Interviewer: The target is the ribosomal-processing cysteine protease Prp from an unclassified Spiroplasma, with this sequence: MVKAKIFKKENKINSFVISGHANLKDHGEDLVCAAITGIVSGSLNALDIKFNKNIEINVDANRIEIKVIIEDNLLNHLLEFMIIQLETIEVQYPKNFKIERMI

The starting minibinder is: NPGLSPEEREYQPILRPVATAAALAVWGFVRHASRRLRRESPPGDPRAERKVRRLRKWLLDQVESLSRSADNPELLEAIKRLDAAEEAAARQ

This is the structural model for those sequences.
């Protein structure tokens, strides 16, 4: 199961962490993982281009972390846009992907 | 793949282009981030080069997984060629 965790501060996204892997024995999980990878990595590219000074991006074998260092309203909208796209995947594949909102 | 179930065969035509798009997204991020790290650091800076090596390893790991899942070994080879060309250009 792939899990995304959203941490908010003052009603703005403060960090986003996505981790885990699909169970390759179940069909459709490769498509879910590919779609999530495309959405998140495409967003990382845009964030790196436009907001590299505002964020810290950490990538690891099974984990991606985006941490907001300097808040910006447009940055927050871009992160919300990424999350909305991921929510579309969660609705269709709730057994394979879960978005958790942390306090 | 001859061992695919009927359900697997149904989604294979969709999986290949999605995996390709995902691999290109990973490549795009790693390429831009690697160029930025080197631009913001002294030439040959060991800390920047270590971060670039970690990004390049991550790129290849992600693309290898995508290529295997989509049964598309040519995708991995294409990304390896792009990565090698980027690295060669960085040595200029």

Designer: All structures and binding outcomes here come from a prediction model, and none is measured.

Interviewer: The first design makes A48V, in the binder's helix 2. What happens?

Designer: It is predicted to be neutral, so the starting design remains the incumbent, our best so far. The model cannot place the starting binder on the target with confidence, and the new valine finds no consistent partner there.

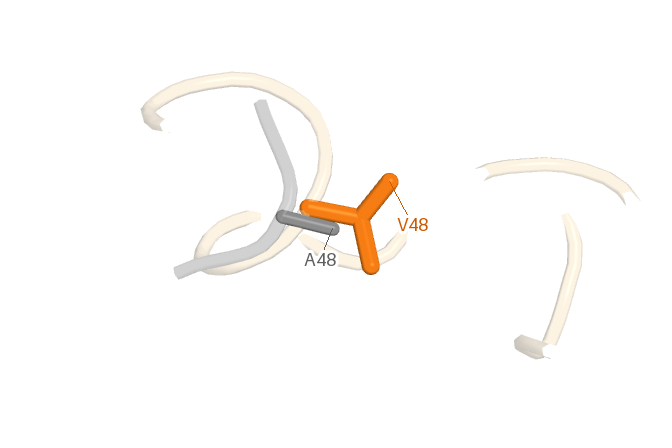
A48V, with no target residue near enough to draw; close-ups show old side chains in gray, new ones in orange and target residues in blue. Here and below, any dashes link polar atoms that lie close in one sampled model; a bond that most other predictions lack is treated as absent in the text.

Interviewer: What about E8N, I14L, A25P and F29M, all in helix 1?

Designer: That design is inferior by the score and is dropped. Its placement is still uncertain, so contacts cannot explain why. Proline tends to disrupt helices, which makes A25P a suspect, but its effect is not isolated.

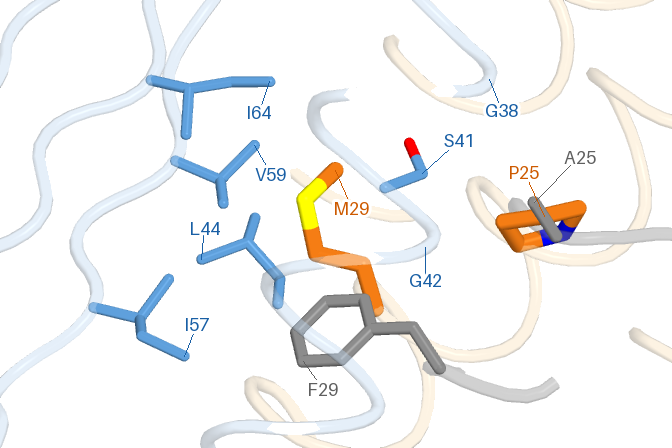
F29M and A25P, with target residues including Gly38, Ser41, Leu44 and Ile57.

Interviewer: Next come G28A and A33K in helix 1, with K51E in helix 2.

Designer: Together they are predicted to be beneficial, and all are kept. The binder now has a defined position, with its Lys33 forming a salt bridge to target Asp48 and its Ala28 grazing target Asn45. Binder Glu51 makes no lasting contact. The charge pairing may help, as may alanine's greater preference for helices over glycine.

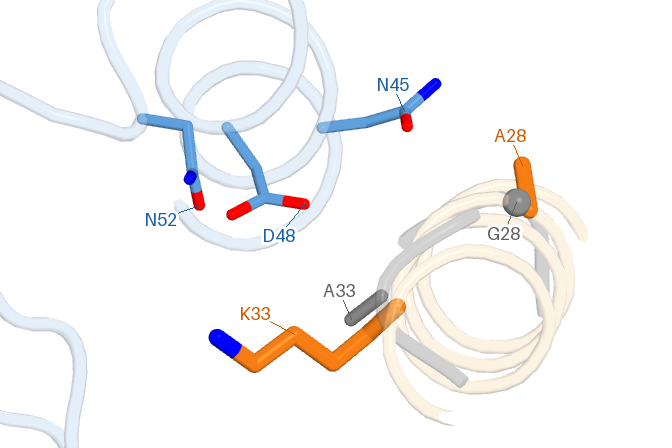
A33K and G28A, with target Asn45, Asp48 and Asn52.

Interviewer: How do P17V, A21V and V26S in helix 1 fare, with K80R in helix 3?

Designer: The design is superior by the score and becomes the incumbent. Of these positions, only 26 meets the target: valine brushes target Thr37 and Ser41, whereas serine hydrogen-bonds to Ser41. That polar match may contribute, although binder Glu8 loses its hydrogen bond to target His27, and binder Ala22 its packing against target Ala34.

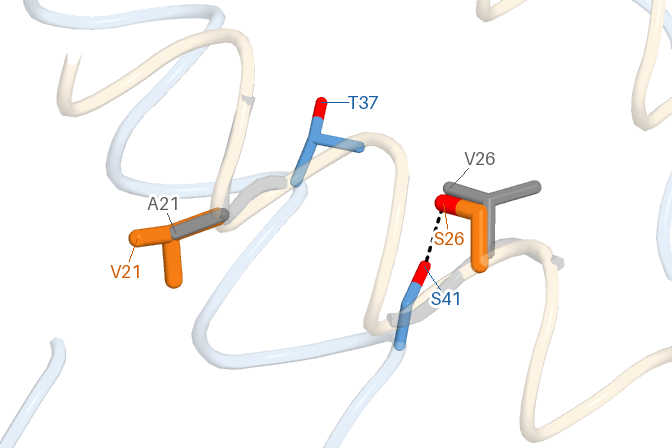
V26S and A21V, with target Thr37 and Ser41.

Interviewer: And E8V, Y11E and V18K, early in helix 1?

Designer: They are predicted to be strongly deleterious, and the binder's placement becomes uncertain again. In the incumbent, Glu8 rests against target His27, Tyr11 hydrogen-bonds to target Asp30 and nearby backbone, and Val18 covers target Leu31, Ala34 and Ala35. Glutamate near an aspartate and lysine on a nonpolar patch are both plausible mismatches.

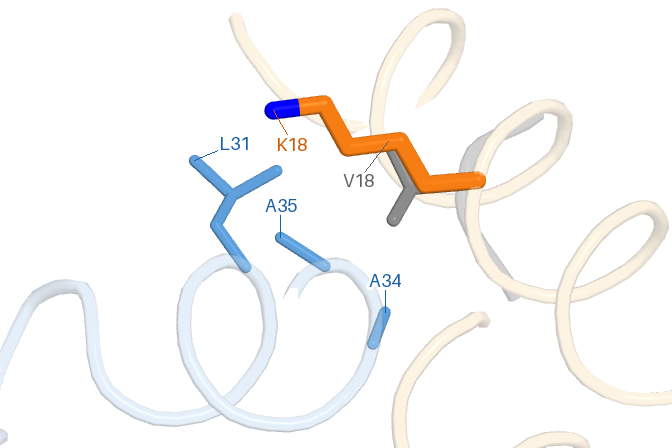
V18K, with target Leu31, Ala34 and Ala35.

Interviewer: What do I14R and A25N do in the same helix?

Designer: The pair is predicted to be beneficial and is carried forward. Alanine at 25 simply lies against target Ser41, while asparagine also reaches Gly42 and hydrogen-bonds to the backbone of Gly38. Glycine leaves its backbone accessible, which may suit an amide partner. Binder Arg14 touches target Leu31 less than isoleucine does, and binder Phe29 gains contact with target Asp48.

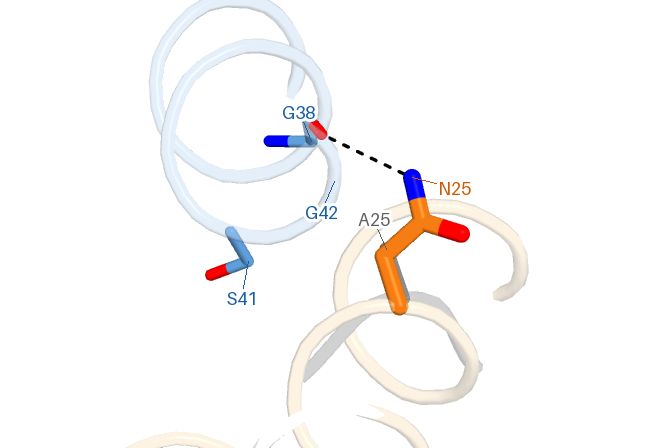
A25N, with target Gly38, Ser41 and Gly42.

Interviewer: Staying in helix 1, what about A19I and A28V?

Designer: The result is far inferior by the score, with no reliable placement. The incumbent's alanines just reach target Ala34 and Asn45, respectively. Larger, beta-branched side chains may crowd the interface or weaken the helix, though either substitution could be responsible.

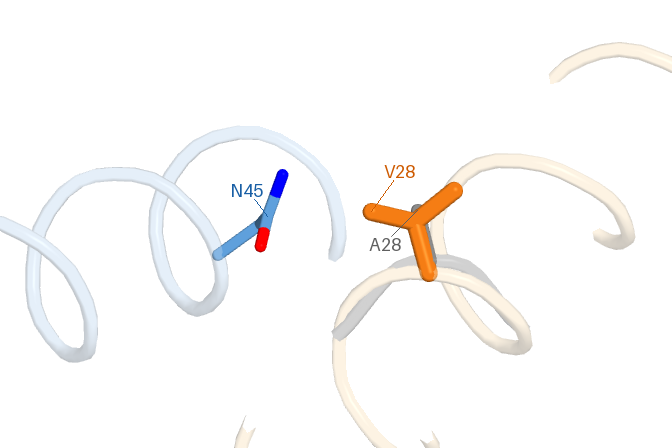
A28V, with target Asn45.

Interviewer: What does W58E do on its own, in helix 2?

Designer: It is predicted to be strongly deleterious. The tryptophan lies against target Val59, Asp60 and Ile64 and hydrogen-bonds to the Asp60 backbone. Glutamate retains only the packing with Asp60. The likely cost is losing nonpolar contact and that bond while bringing like charges together.

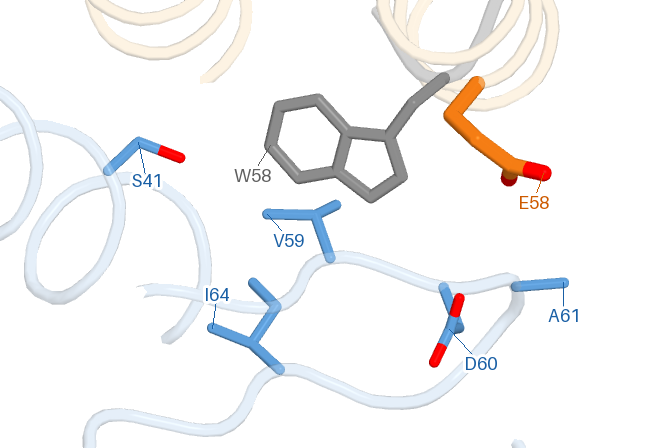
W58E, with target residues including Val59, Asp60 and Ile64.

Interviewer: And Q62T, one turn further along?

Designer: This one is superior by the score and joins the incumbent. Glutamine skims target His21, Thr37 and Ser41, and threonine skims only Thr37. These light contacts do not explain the gain.

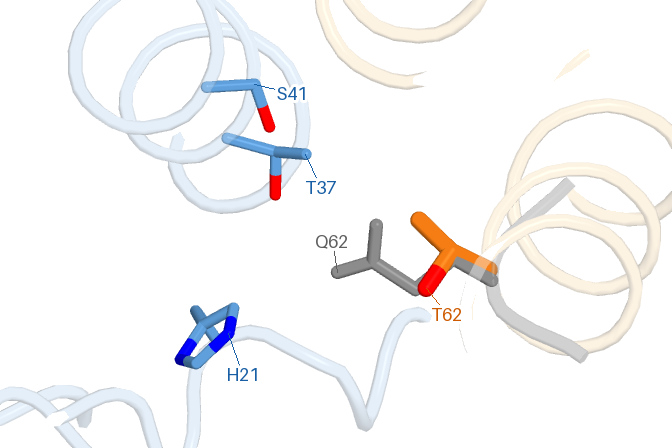
Q62T, with target His21, Thr37 and Ser41.

Interviewer: Back in helix 1, how do Y11L and K33R compare?

Designer: They are inferior by the score. Binder Tyr11 nestles against target His27, Gly28 and Leu31, hydrogen-bonding to Asp30 and the Gly28 backbone, and leucine keeps none of this. Binder Arg33 preserves the salt bridge to target Asp48 and adds a bond to the Ile57 backbone. Binder Glu8 and Phe29 also gain packing, so the missing tyrosine is the likelier cause.

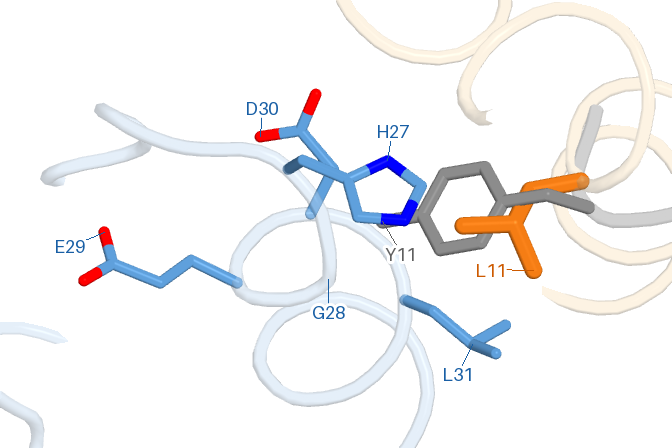
Y11L, with target His27 through Leu31.

Interviewer: What about Y11H, paired with L66I in helix 2?

Designer: That pair is predicted to be strongly deleterious. Histidine hydrogen-bonds to target His27 and Asp30, but lacks tyrosine's contacts with Gly28 and Leu31. At binder position 66, packing shifts from target Ala34 to Thr37. Either change could matter, and a bond to Asp30 is not enough to preserve the score.

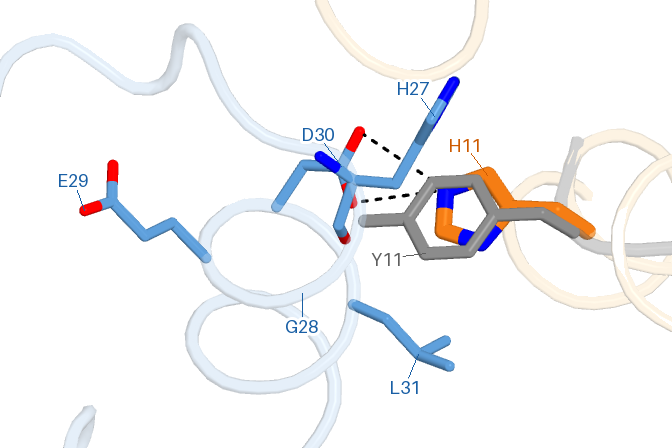
Y11H, with target His27 through Leu31.

Interviewer: Next are A22S and F29W, in helix 1.

Designer: They are predicted to be deleterious, despite making new contacts. Binder Ser22 stays against target Thr37 and adds bonds to the backbone of Ala34 and Gly38. Binder Trp29 keeps phenylalanine's contacts with target Leu44, Asn45 and Ile57, reaches Val59 and hydrogen-bonds to Asp48. However, binder Lys33 and Arg36 both lose their salt bridges to Asp48, suggesting that the larger ring displaces more useful partners.

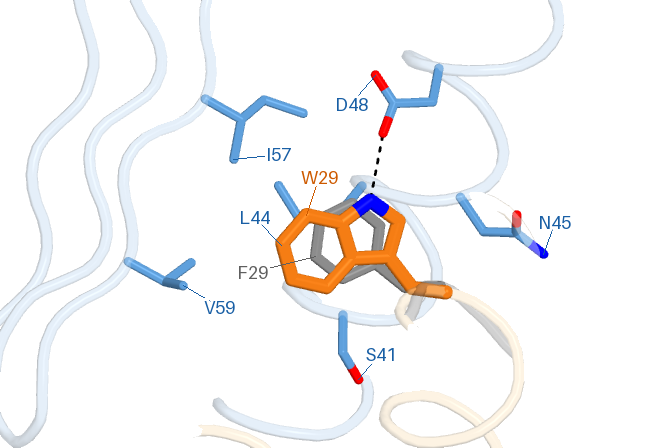
F29W, with target residues including Leu44, Asn45, Asp48 and Ile57.

Interviewer: How about Q12L in helix 1, R47A in helix 2 and N72D in a loop?

Designer: By the score, that design is far inferior. None of these positions consistently touches the target, before or after. Binder Tyr11 loses packing with target Gly28 and binder Phe29 gains it with target Val59, which hardly explains so large a drop.

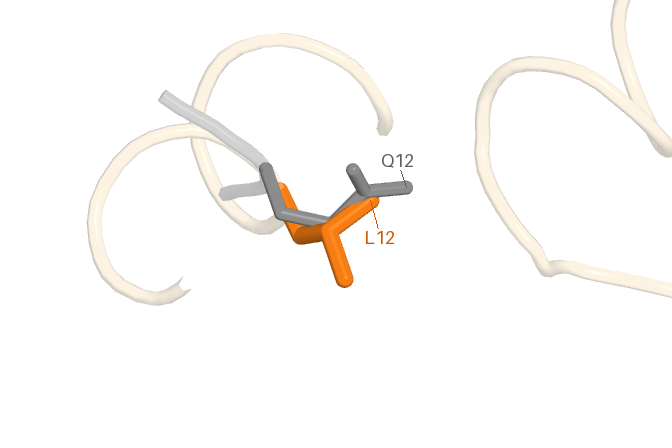
Q12L, with no target residue near enough to draw.

Interviewer: What follows from K33G in helix 1 and W58Y in helix 2?

Designer: The combination is predicted to be deleterious. Glycine gives up the salt bridge to target Asp48, and binder Arg36 loses its bond to that residue's backbone. Tyrosine still meets target Val59 and Ile64, but lacks tryptophan's packing and backbone bond at Asp60. Both losses may contribute.

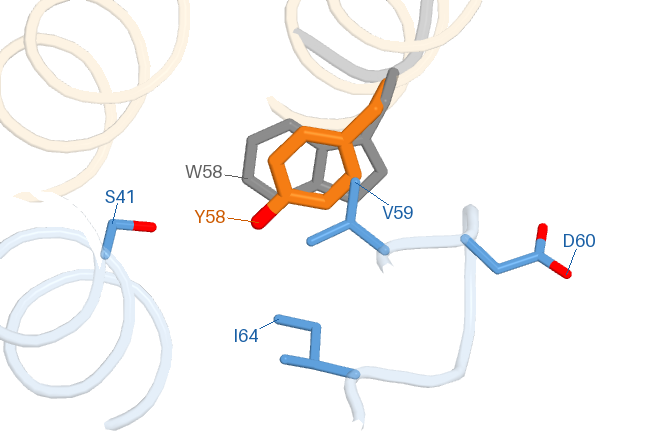
W58Y, with target Ser41, Val59, Asp60 and Ile64.

Interviewer: R47A and A48V now appear together in helix 2. What is the outcome?

Designer: They are predicted to be beneficial, giving a new incumbent. Neither position has a steady target partner before or after, and binder Arg36 loses its bond to the target Asp48 backbone, so contacts offer no explanation. A48V alone is neutral in the starting design, but that background is too different to assign the credit to R47A.

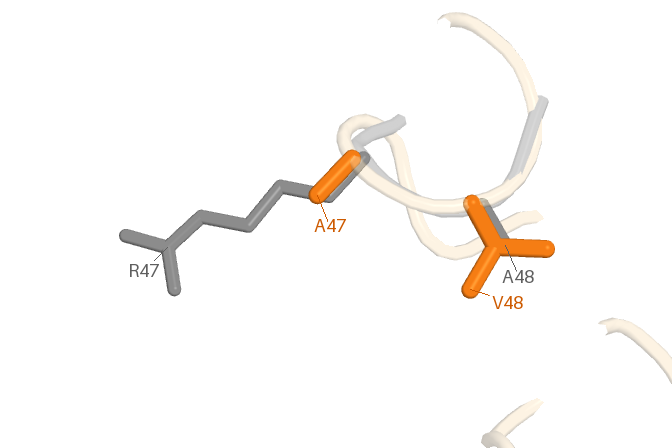
R47A and A48V, with no target residue near enough to draw.

Interviewer: And R68F, later in that helix?

Designer: It is predicted to be neutral, and the incumbent stands. Neither arginine nor phenylalanine holds a contact with the target, which fits the lack of change.

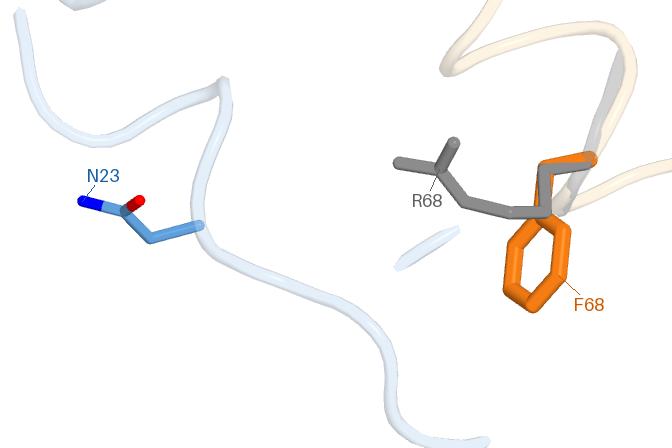
R68F, with target Asn23.

Interviewer: What does L15N do in helix 1?

Designer: On its own, it makes the design far inferior by the score. Leucine sits against target Asp30 and Leu31, while asparagine only grazes them and Ala34. Binder His32 also loses packing with target Asp48. The site appears to need leucine's nonpolar bulk.

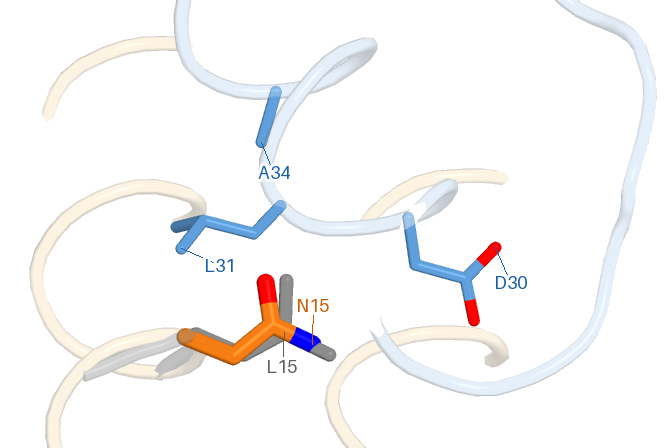
L15N, with target Asp30, Leu31 and Ala34.

Interviewer: And N25W with E40T, also in helix 1?

Designer: These are predicted to be strongly deleterious. Tryptophan still contacts target Ser41 and Gly42, but asparagine's bond to the Gly38 backbone disappears. Threonine loses glutamate's faint contact with target Asn52. The missing bond and extra bulk at 25 seem the likelier cause, though the substitutions are not separated.

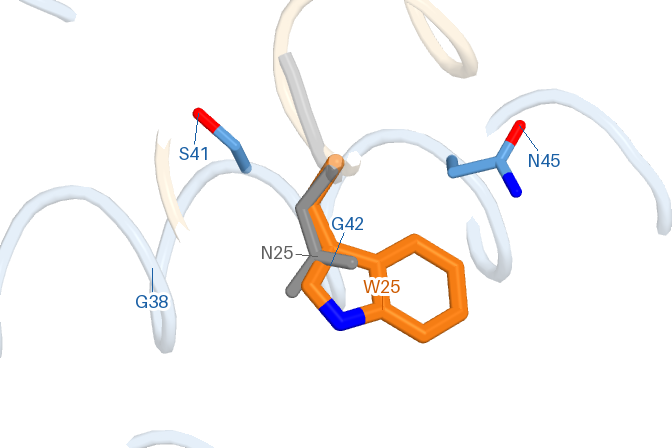
N25W, with target Gly38, Ser41, Gly42 and Asn45.

Interviewer: Which design is best overall?

Designer: The incumbent that carries G28A, A33K, K51E, P17V, A21V, V26S, K80R, I14R, A25N, Q62T, R47A and A48V. It is far superior to the start by the score, and its interface is predicted with confidence.

Its sequence is: NPGLSPEEREYQPRLRVVATVAALNSWAFVRHKSRRLRRESPPGDPAVEREVRRLRKWLLDTVESLSRSADNPELLEAIRRLDAAEEAAARQ

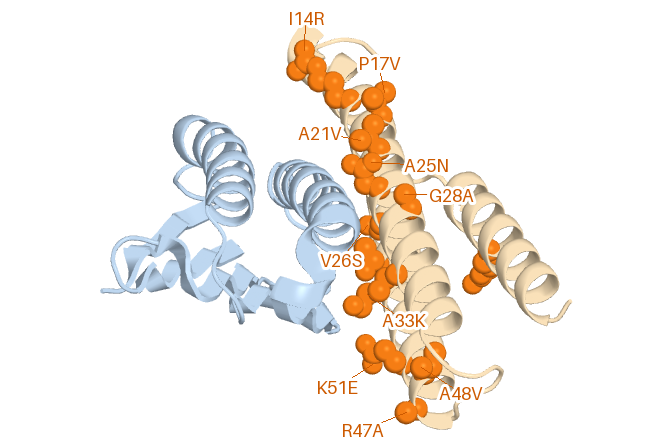
The final complex, with the target in pale blue, the binder in pale orange and side chains that differ from the start as orange spheres.

Interviewer: What does this target want from a binder?

Designer: The predictions favor a long helix whose chemistry changes along the target surface. At one end, binder Tyr11 offers a ring and hydrogen bonding to the target stretch from His27 to Leu31, while nonpolar Leu15 and Val18 cover the patch around target Leu31. In the middle, compact side chains are preferred: binder Ala22 against target Thr37, binder Asn25 bonding to the target Gly38 backbone, and binder Ser26 bonding to target Ser41.

Further along, binder Phe29 supplies an aromatic ring for target Leu44, Asn45 and Ile57. Target Asp48 takes a hydrogen bond from binder His32 and salt bridges from Lys33 and Arg36. From helix 2, Trp58 covers target Val59 and Asp60 and joins binder Arg54 in bonding to that strand's backbone, while binder Leu66 meets target Ala34.

Single substitutions support Leu15, Trp58 and Thr62 most directly; the rest is inferred from grouped substitutions and modelled contacts. The predictions favor keeping Tyr11, and avoiding charged or small polar replacements at binder positions 15, 18 and 58, extra bulk at 19, 25 and 28, and new contacts that cost the salt bridges to target Asp48.